# Substitutions in a minibinder against ribosomal protein uL6

The target is large ribosomal subunit protein uL6 from *Legionella pneumophila*: MSRVAKAPVIHSANVEVTFVDGVITVKGPKGILTQKINKLVNIQHSKESNKLEFSPASNDPMGWAQAGTARALVRNMVQGVTEGYTVTLELVGVGYRAQSKDKSISLSLGYSHSIEYDLPKGVTVETPNNTTILLKGVDKQVLGQIASEIRAFRPPEPYKGKGVKYAGEQIVRKEAKKK

The starting design is a 73-residue minibinder: GFRRVMRFLNKLRRMAQEHPERHEREFRRHMRELRRMMREGKLPPELVRIVRRFMRLIYRQFRKNRRKALAAQ

Computed backbone of the complex, before any changes:
């Protein structure tokens, strides 16, 4: 018990947590998320202090690693249903553009055709300018998947960094051939 | 052409998100049909690679969502 793997996850009073049959459900002001938790992990919910503590359920050597993974997942769920998540993508390259539509985004990425990408339920998109994409929702995993799919249409190339990148992503670039 | 391929691909994405527990056979059949459409459509190789990459991502998401839906009952 002295080996709680990391600090506990703290949630606000308006977040409701249940953990039944290995499935954790986290409900908050912005929505509800459900996740199956690895059976090697024990979760203790202190309702008085709104804390979730993670530890191994057995002596399995992987128990502490799995406890850390579960903590990270649940922390992301709590944050998602409380504050929500935003993932930002940037388009680098002359003529590359993005335009949000009601339930989709249109991408001009230098191909012979523009790309229409439909968004799943619970995810909204904004284009504050034509080179910036904001993806918003409560489920960090879904947002990450959507962001990776959009980036995959034209990942940053190594010379000029042209393509779709995550905001703040450091692109390993090769210097153009010198003289 | 490519617009038709992308519309079909978006349909598969919606199928992966909605009731994936009911659609595995249908989803796999549609994936095979999309591969046929790509060969017959004579798309530029760059676009074929993009669509194939996207198909793999959608299939992975379909399996993940199906497991999640079955666990919820």
């Amino acid at each position: 018990m002295s080996r709680v793997a990391k600090a506990p996850v703290i949630h606000s009073a308006n977040v409701e947590v249940t953990f039944v049959d290995g499935v954790i459900t986290v409900k908050g002001p912005k929505g509800i998320l459900t996740q199956k938790i690895n059976k090697l992990v024990n979760i203790q919910h202190s309702k008085e202090s709104n804390k979730l503590e993670f530890s191994p359920a057995s002596n399995d050597p992987m128990g502490w690693a799995q406890a850390g993974t579960a903590r990270a997942l649940v922390r992301n769920m709590v944050q998602g249903v409380t504050e929500g998540y935003t993932v930002t993508l940037e388009l680098v390259g002359v003529g590359y553009r993005a335009q949000s539509k009601d339930k989709s985004i249109s991408l001009s990425l230098g191909y012979s055709h523009s790309i229409e990408y439909d968004l799943p339920k619970g995810v909204t998109v904004e284009t504050p300018n034509n080179t910036t994409i904001l993806l918003k929702g409560v489920d960090k995993q879904v947002l990450g998947q959507i962001a990776s799919e959009i980036r995959a249409f034209r990942p940053p190339e190594p010379y000029k960094g042209k393509g779709v990148k995550y905001a703040g992503e450091q692109i390993v670039r090769k210097e153009a051939k010198k003289k | 052409g490519f617009r038709r391929v992308m519309r079909f691909l978006n349909k598969l994405r919606r199928m992966a998100q909605e009731h994936p527990e009911r659609h595995e056979r249908e989803f796999r059949r549609h994936m095979r049909e999309l591969r046929r459409m790509m060969r017959e459509g004579k798309l530029p190789p760059e676009l074929v690679r993009i669509v194939r990459r996207f198909m793999r991502l959608i299939y992975r998401q379909f399996r993940k969502n199906r497991r999640k839906a079955l666990a919820a009952q």

The site on uL6 spans a loop bearing Tyr111 and His113, a strand from Ile115 to Asp118, and a helix presenting Gln145, Glu149, Ala152 and Phe153. The binder's first helix lies along the strand, while its third meets the target's helix and Tyr111.

All structures and outcomes are computed rather than measured, with effects on binding predicted from modelled interfaces. Each variant carries substitutions in the incumbent, the best binder design so far.

## 1. Position 10

The first substitution is asparagine 10 to arginine. In the binder's first helix, Asn10 rests against target Asp118 and hydrogen-bonds to the backbone of Glu116 and Asp118.

The variant ranks worse and cannot be placed reliably on the target. Arginine is probably too long for a position this close to the strand.

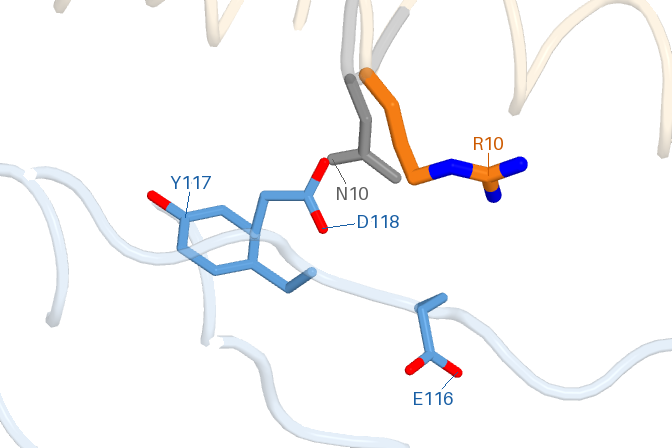
Asparagine 10 to arginine, with the old side chain in gray, the new one in orange, and target Glu116, Tyr117 and Asp118 in blue. The close-ups each come from a single predicted structure, whose polar contacts are dashed; the text counts only contacts that most of the models share.

## 2. Position 64

Changing lysine 64 to serine shortens a third-helix residue that only grazes target Gln141.

The ranking is about the same, so the starting design stays. Ser64 makes no lasting contact, and the salt bridge from binder Glu46 to target Arg154 disappears, suggesting that neither interaction contributes much.

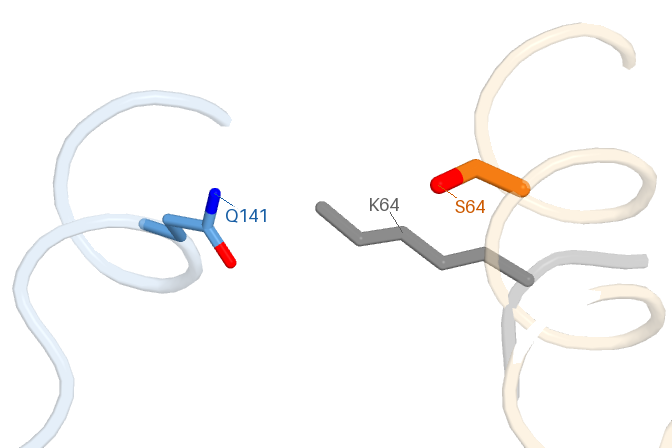
Lysine 64 to serine, beside target Gln141.

## 3. Position 58

Isoleucine 58 to valine trims a third-helix side chain in marginal contact with target Glu149.

This variant ranks roughly level and is not kept. Val58 has no steady partner. Elsewhere, binder Gln17, Glu46 and Leu47 gain contacts with target Gln145, the Ser112 backbone and His113, respectively, while the Arg154 salt bridge is lost. Position 58 appears peripheral.

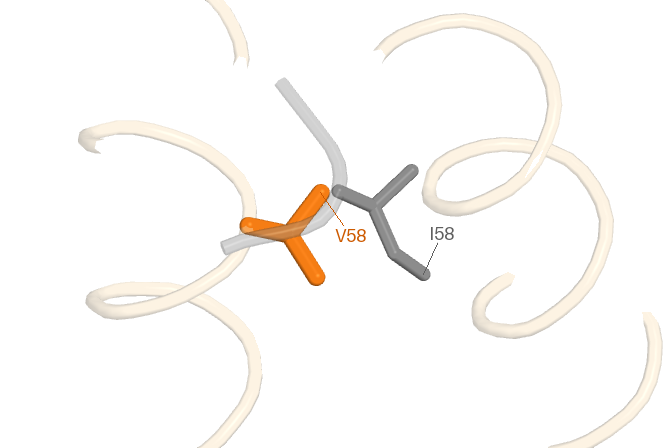
Isoleucine 58 to valine, with no target residue near enough to draw.

## 4. Position 2

Phenylalanine 2 to tyrosine adds a hydroxyl to a first-helix ring that lies against target His113 and Ile115.

The result ranks worse, with no dependable placement. The hydroxyl may be costly to bury beside the nonpolar Ile115.

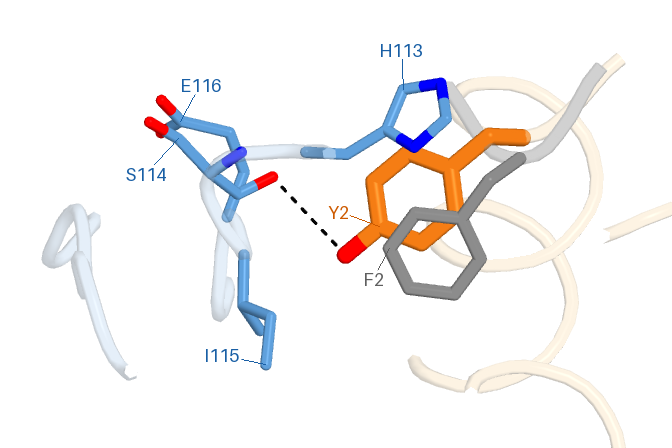
Phenylalanine 2 to tyrosine, near target His113 through Glu116.

## 5. Positions 10 and 50

This variant combines asparagine 10 to histidine with isoleucine 50 to phenylalanine. Asn10 bonds to the target strand's backbone, while Ile50, in the third helix, sits against target Tyr111 and Phe153.

The pair ranks worse, and its binding geometry is uncertain. Either ring could crowd the interface, but their effects cannot be separated.

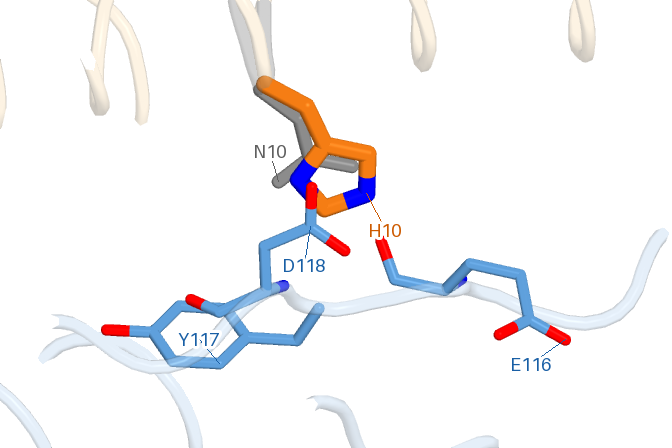
Asparagine 10 to histidine, overlaid on the earlier design's pose, with target Glu116, Tyr117 and Asp118.

## 6. Position 46

Glutamate 46 to leucine removes a third-helix carboxylate. The glutamate touches target Tyr111 and forms a salt bridge with Arg154.

Leucine ranks worse and leaves the complex poorly defined. Because earlier variants lose that bridge without penalty, a preference for a polar or acidic residue here is the likelier explanation.

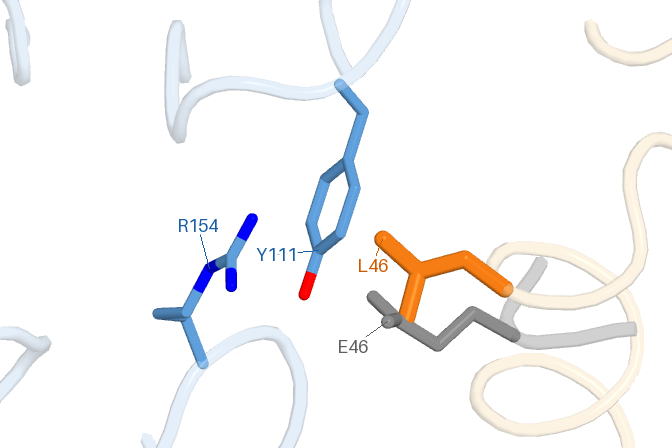
Glutamate 46 to leucine, with target Tyr111 and Arg154.

## 7. Positions 2 and 14

Phenylalanine 2 to leucine accompanies arginine 14 to lysine, both in the first helix. Phe2 contacts target His113 and Ile115, and Arg14 forms a salt bridge with target Asp118.

Together they rank worse, yielding no trustworthy pose. Hydrophobicity and charge are preserved, so the shape of the ring or the guanidinium group may matter.

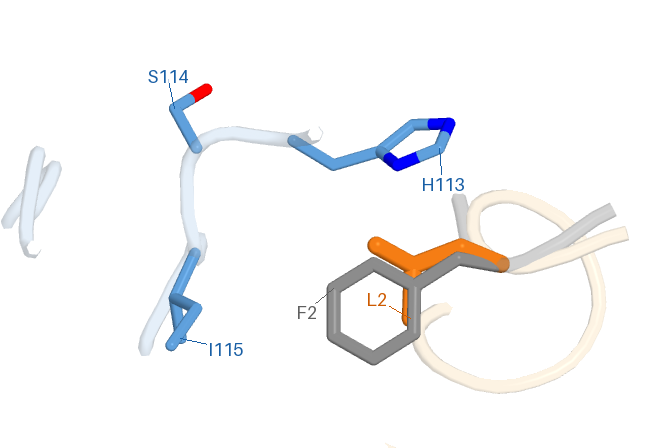
Phenylalanine 2 to leucine, overlaid on the earlier pose, with target His113, Ser114 and Ile115.

## 8. Positions 13 and 64

Arginine 13 to tryptophan is paired with lysine 64 to aspartate. From the first helix, Arg13 lies along target Tyr117 and Asp118 and hydrogen-bonds to the latter's backbone; Lys64 skims target Gln141.

This combination ranks worse, and its contacts are unresolved. The bulky indole, the new negative charge or both could be responsible.

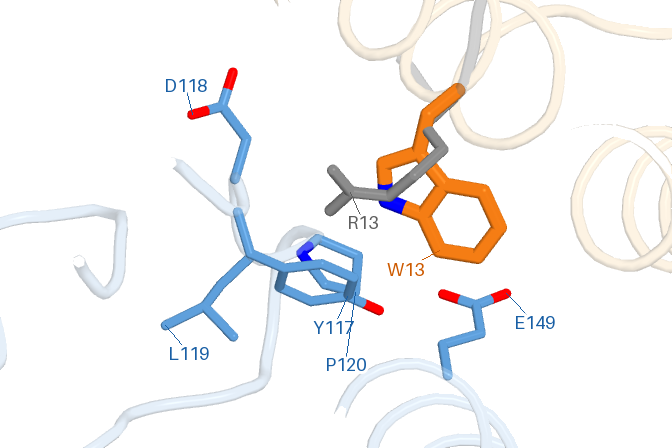
Arginine 13 to tryptophan, overlaid on the earlier pose, with target Tyr117 through Pro120 and Glu149.

## 9. Positions 46 and 57

Glutamate 46 to tryptophan and leucine 57 to tyrosine put two aromatic residues on the third helix. Glu46 meets target Tyr111 and Arg154, while Leu57 leans on target Glu149.

The variant ranks worse and has no reliable orientation. That fits a preference against hydrophobic residues at position 46, although Tyr57 could also be at fault.

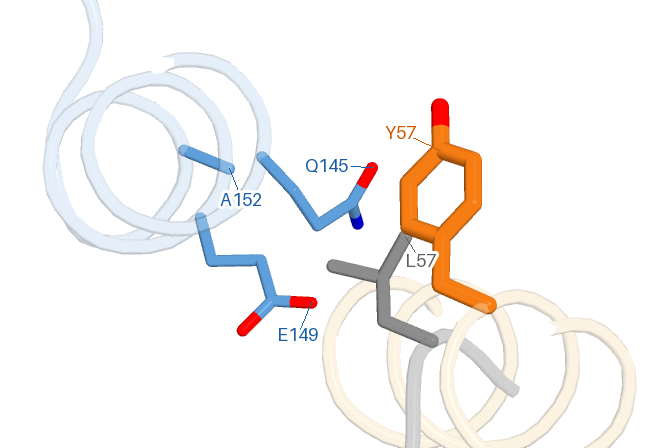
Leucine 57 to tyrosine, with target Gln145, Glu149 and Ala152.

## 10. Position 13

Arginine 13 to glutamate reverses the charge of the residue lying along target Tyr117 and Asp118.

The reversal ranks worse, with no convincing placement. Repulsion from the target's nearby Asp118 and Glu149 is a plausible cause.

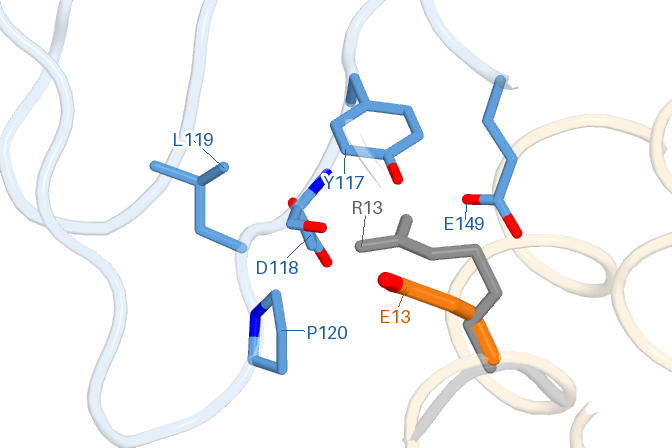
Arginine 13 to glutamate, overlaid on the earlier pose, with target Tyr117 through Pro120 and Glu149.

## 11. Position 13

Arginine 13 to glutamine replaces the same partner of target Tyr117 and Asp118 with a neutral amide.

The ranking hardly moves, and arginine stays. Gln13 only brushes target Tyr117, Ile146 and Glu149, and binder Glu46 loses its salt bridge. Avoiding negative charge at position 13 seems more important than keeping arginine's contacts.

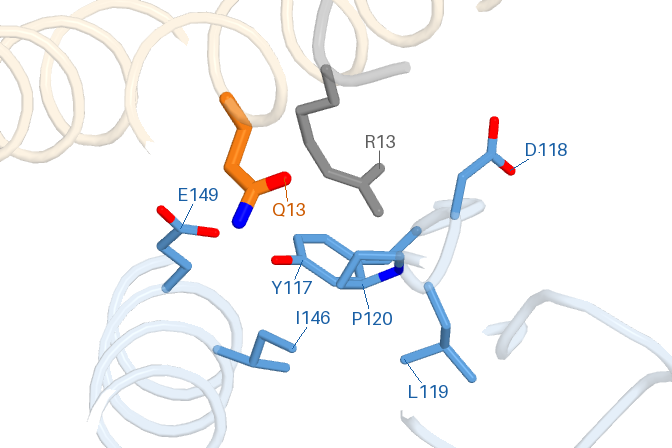
Arginine 13 to glutamine, with target Tyr117 through Pro120, Ile146 and Glu149.

## 12. Position 47

Leucine 47 to serine puts a small polar group where the third helix touches target Tyr111.

It ranks about even with the incumbent and is not adopted. Ser47 hydrogen-bonds to target His113, perhaps offsetting the lost packing.

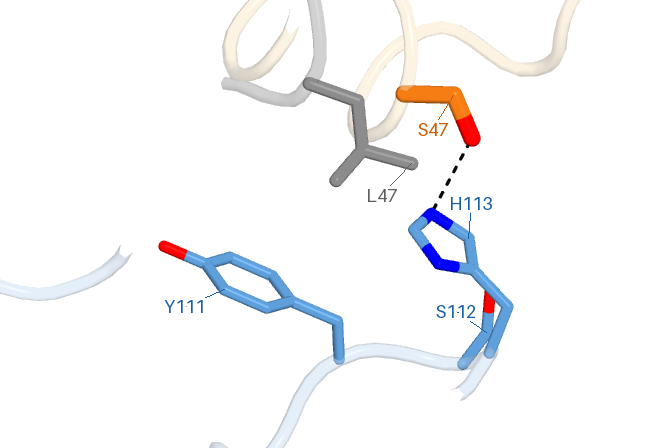
Leucine 47 to serine, with target Tyr111, Ser112 and His113.

## 13. Position 3

Arginine 3 to histidine alters a first-helix residue in glancing contact with target His113.

The rank is essentially unchanged, and the incumbent stands. His3 makes no persistent target contact, consistent with a position at the interface's edge.

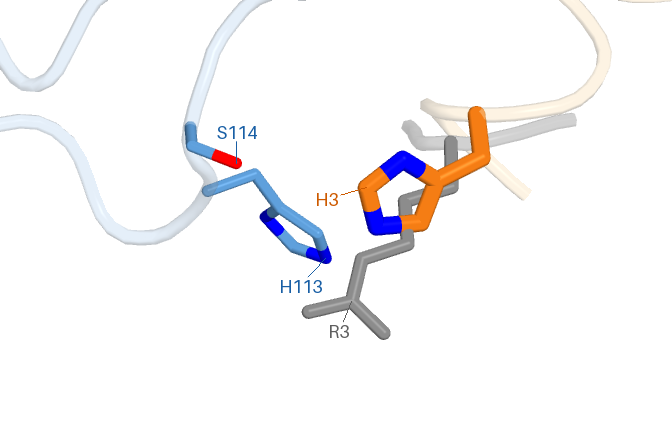
Arginine 3 to histidine, near target His113 and Ser114.

## 14. Position 50

Isoleucine 50 to valine removes one carbon from the side chain against target Tyr111 and Phe153.

The variant ranks similarly and is not carried forward. Val50 still reaches both rings, which may explain the tolerance. Binder Asn10 loses its backbone hydrogen bonds to the target and Arg14 its salt bridge, without evident cost.

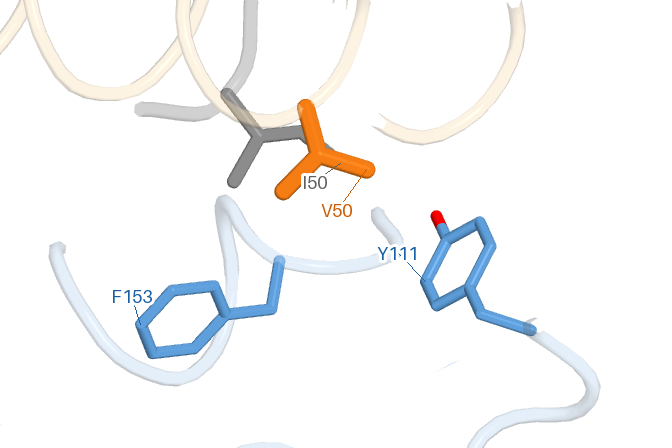
Isoleucine 50 to valine, with target Tyr111 and Phe153.

## 15. Positions 46 and 61

Glutamate 46 to aspartate comes with glutamine 61 to phenylalanine. Glu46 contacts target Tyr111 and Arg154; further along the third helix, Gln61 rests on target Gln145.

The pair ranks better and becomes the incumbent. Asp46 keeps the Tyr111 contact without the salt bridge, and Phe61 lies against Gln145. Binder Arg13 gains a hydrogen bond to target Tyr117, and binder Gln17 reaches target Val142. Meanwhile, binder Phe2 leaves target His113, and Asn10 loses its bonds to the strand. Added nonpolar packing at position 61 may help, but neither substitution can be credited alone.

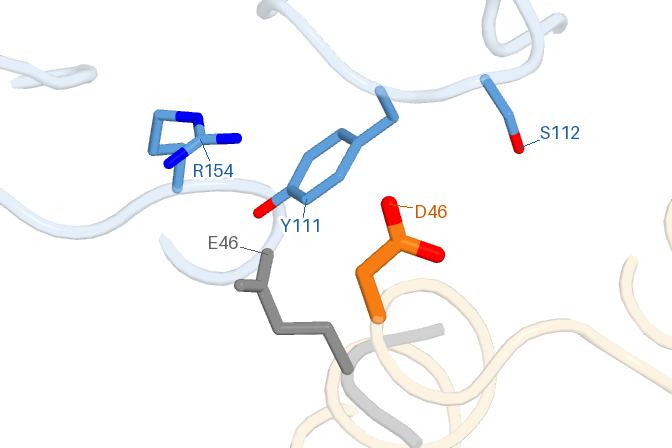
Glutamate 46 to aspartate, with target Tyr111, Ser112 and Arg154.

## 16. Position 17

Glutamine 17 to asparagine shortens a first-helix residue that now rests on target Val142.

This ranks worse than the new incumbent. Asn17 instead hydrogen-bonds to target Gln145, while binder Phe2, Asn10 and Arg13 gain packing against target His113, Asp118 and Tyr117, respectively. Losing Val142 may matter, but the contacts do not clearly explain the result.

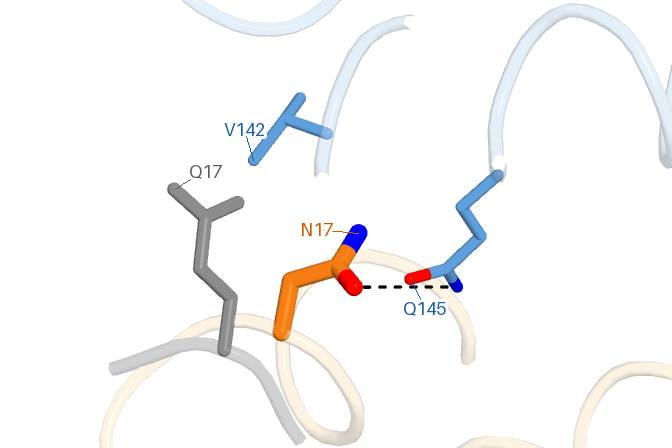
Glutamine 17 to asparagine, with target Val142 and Gln145.

## 17. Position 61

Phenylalanine 61 to leucine exchanges the ring against target Gln145 for a smaller, branched side chain.

The variant ranks far better and takes over as incumbent. Leu61 still contacts Gln145. Binder Phe2 regains target His113, and binder Asn10 again bonds to the backbone of target Glu116 and Asp118. Binder Met6, Gln17 and Arg53 lose packing against target Phe153, Val142 and Pro155, respectively. Leucine may preserve nonpolar contact while letting the binder sit more favorably along the strand.

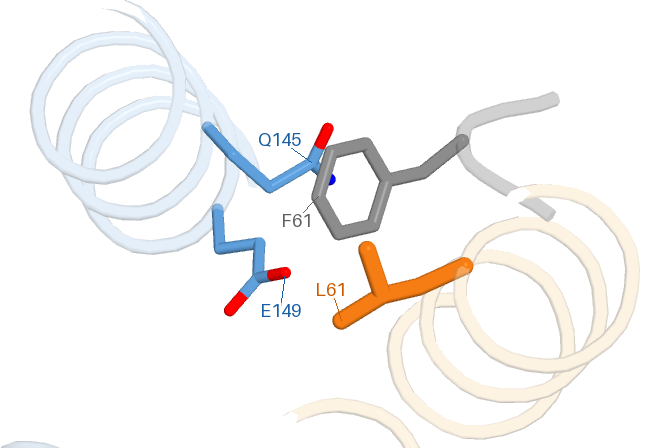
Phenylalanine 61 to leucine, with target Gln145 and Glu149.

## 18. Positions 7 and 10

Arginine 7 to lysine joins asparagine 10 to serine in the first helix. Arg7 has no stable target partner, whereas Asn10 bonds to the strand's backbone and touches target Tyr117 and Asp118.

The combination ranks worse. Lys7 remains unengaged, and Ser10 touches and hydrogen-bonds to Asp118 alone. Binder Met6 and Arg53 recover their packing, but binder Lys64 loses a hydrogen bond to target Gln145. Serine's shorter reach is a plausible cause, though it is not tested separately.

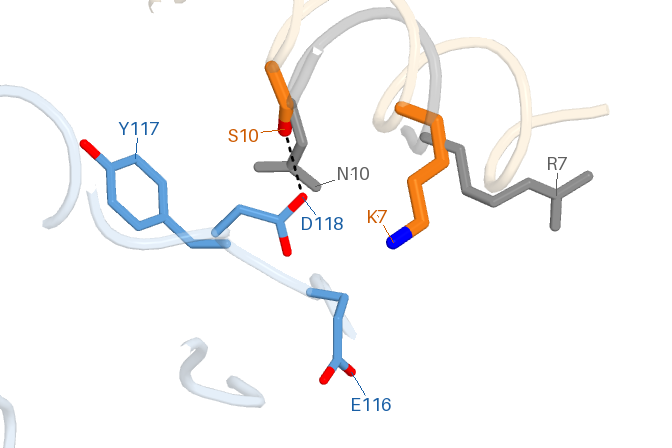
Asparagine 10 to serine and arginine 7 to lysine, with target Glu116, Tyr117 and Asp118.

## The final design and the target's preferences

Variant 17 is the best overall and ranks far better than the start, with a confidently predicted interface. Its net substitutions are glutamate 46 to aspartate and glutamine 61 to leucine.

Its sequence is: GFRRVMRFLNKLRRMAQEHPERHEREFRRHMRELRRMMREGKLPPDLVRIVRRFMRLIYRLFRKNRRKALAAQ

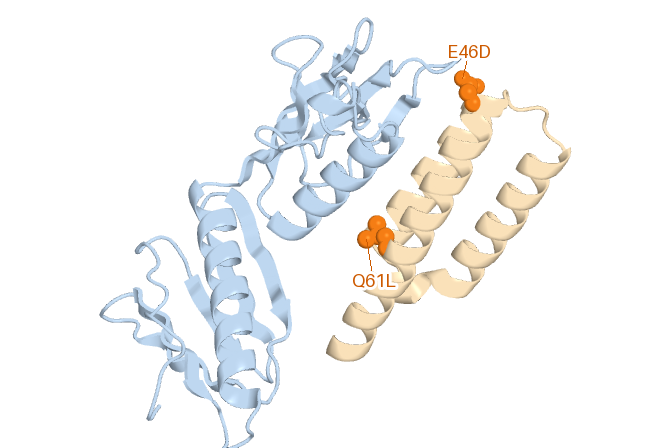
The final complex, with the target in pale blue, the binder in pale orange, and side chains that differ from the start as orange spheres.

On the binder's first helix, the predictions favor phenylalanine at position 2, against target His113 and Ile115, and asparagine at 10, beside the strand. Every variant replacing either ranks worse, although several carry a second substitution and Asn10's hydrogen bonds sometimes lapse without penalty. Position 13 suits arginine, which in the final design hydrogen-bonds to target Tyr117 and forms a salt bridge with Glu149; glutamine is tolerated in the starting design.

On the third helix, the favored design places hydrophobic Leu47, Ile50, Phe54 and Leu57 across a target surface that includes Tyr111, Tyr117, Glu149 and Phe153. Binder Arg53 and Lys64 add hydrogen bonds to the target's Ala152 backbone and Gln145. The predictions favor an acidic residue at 46 and leucine at 61, whose advantage over phenylalanine is the clearest gain from a single substitution.

They disfavor tyrosine at 2, arginine at 10, glutamate at 13, asparagine at 17 and leucine at 46. New aromatic residues at 10, 13, 46, 50 and 57 also warrant caution, though that evidence comes only from paired substitutions.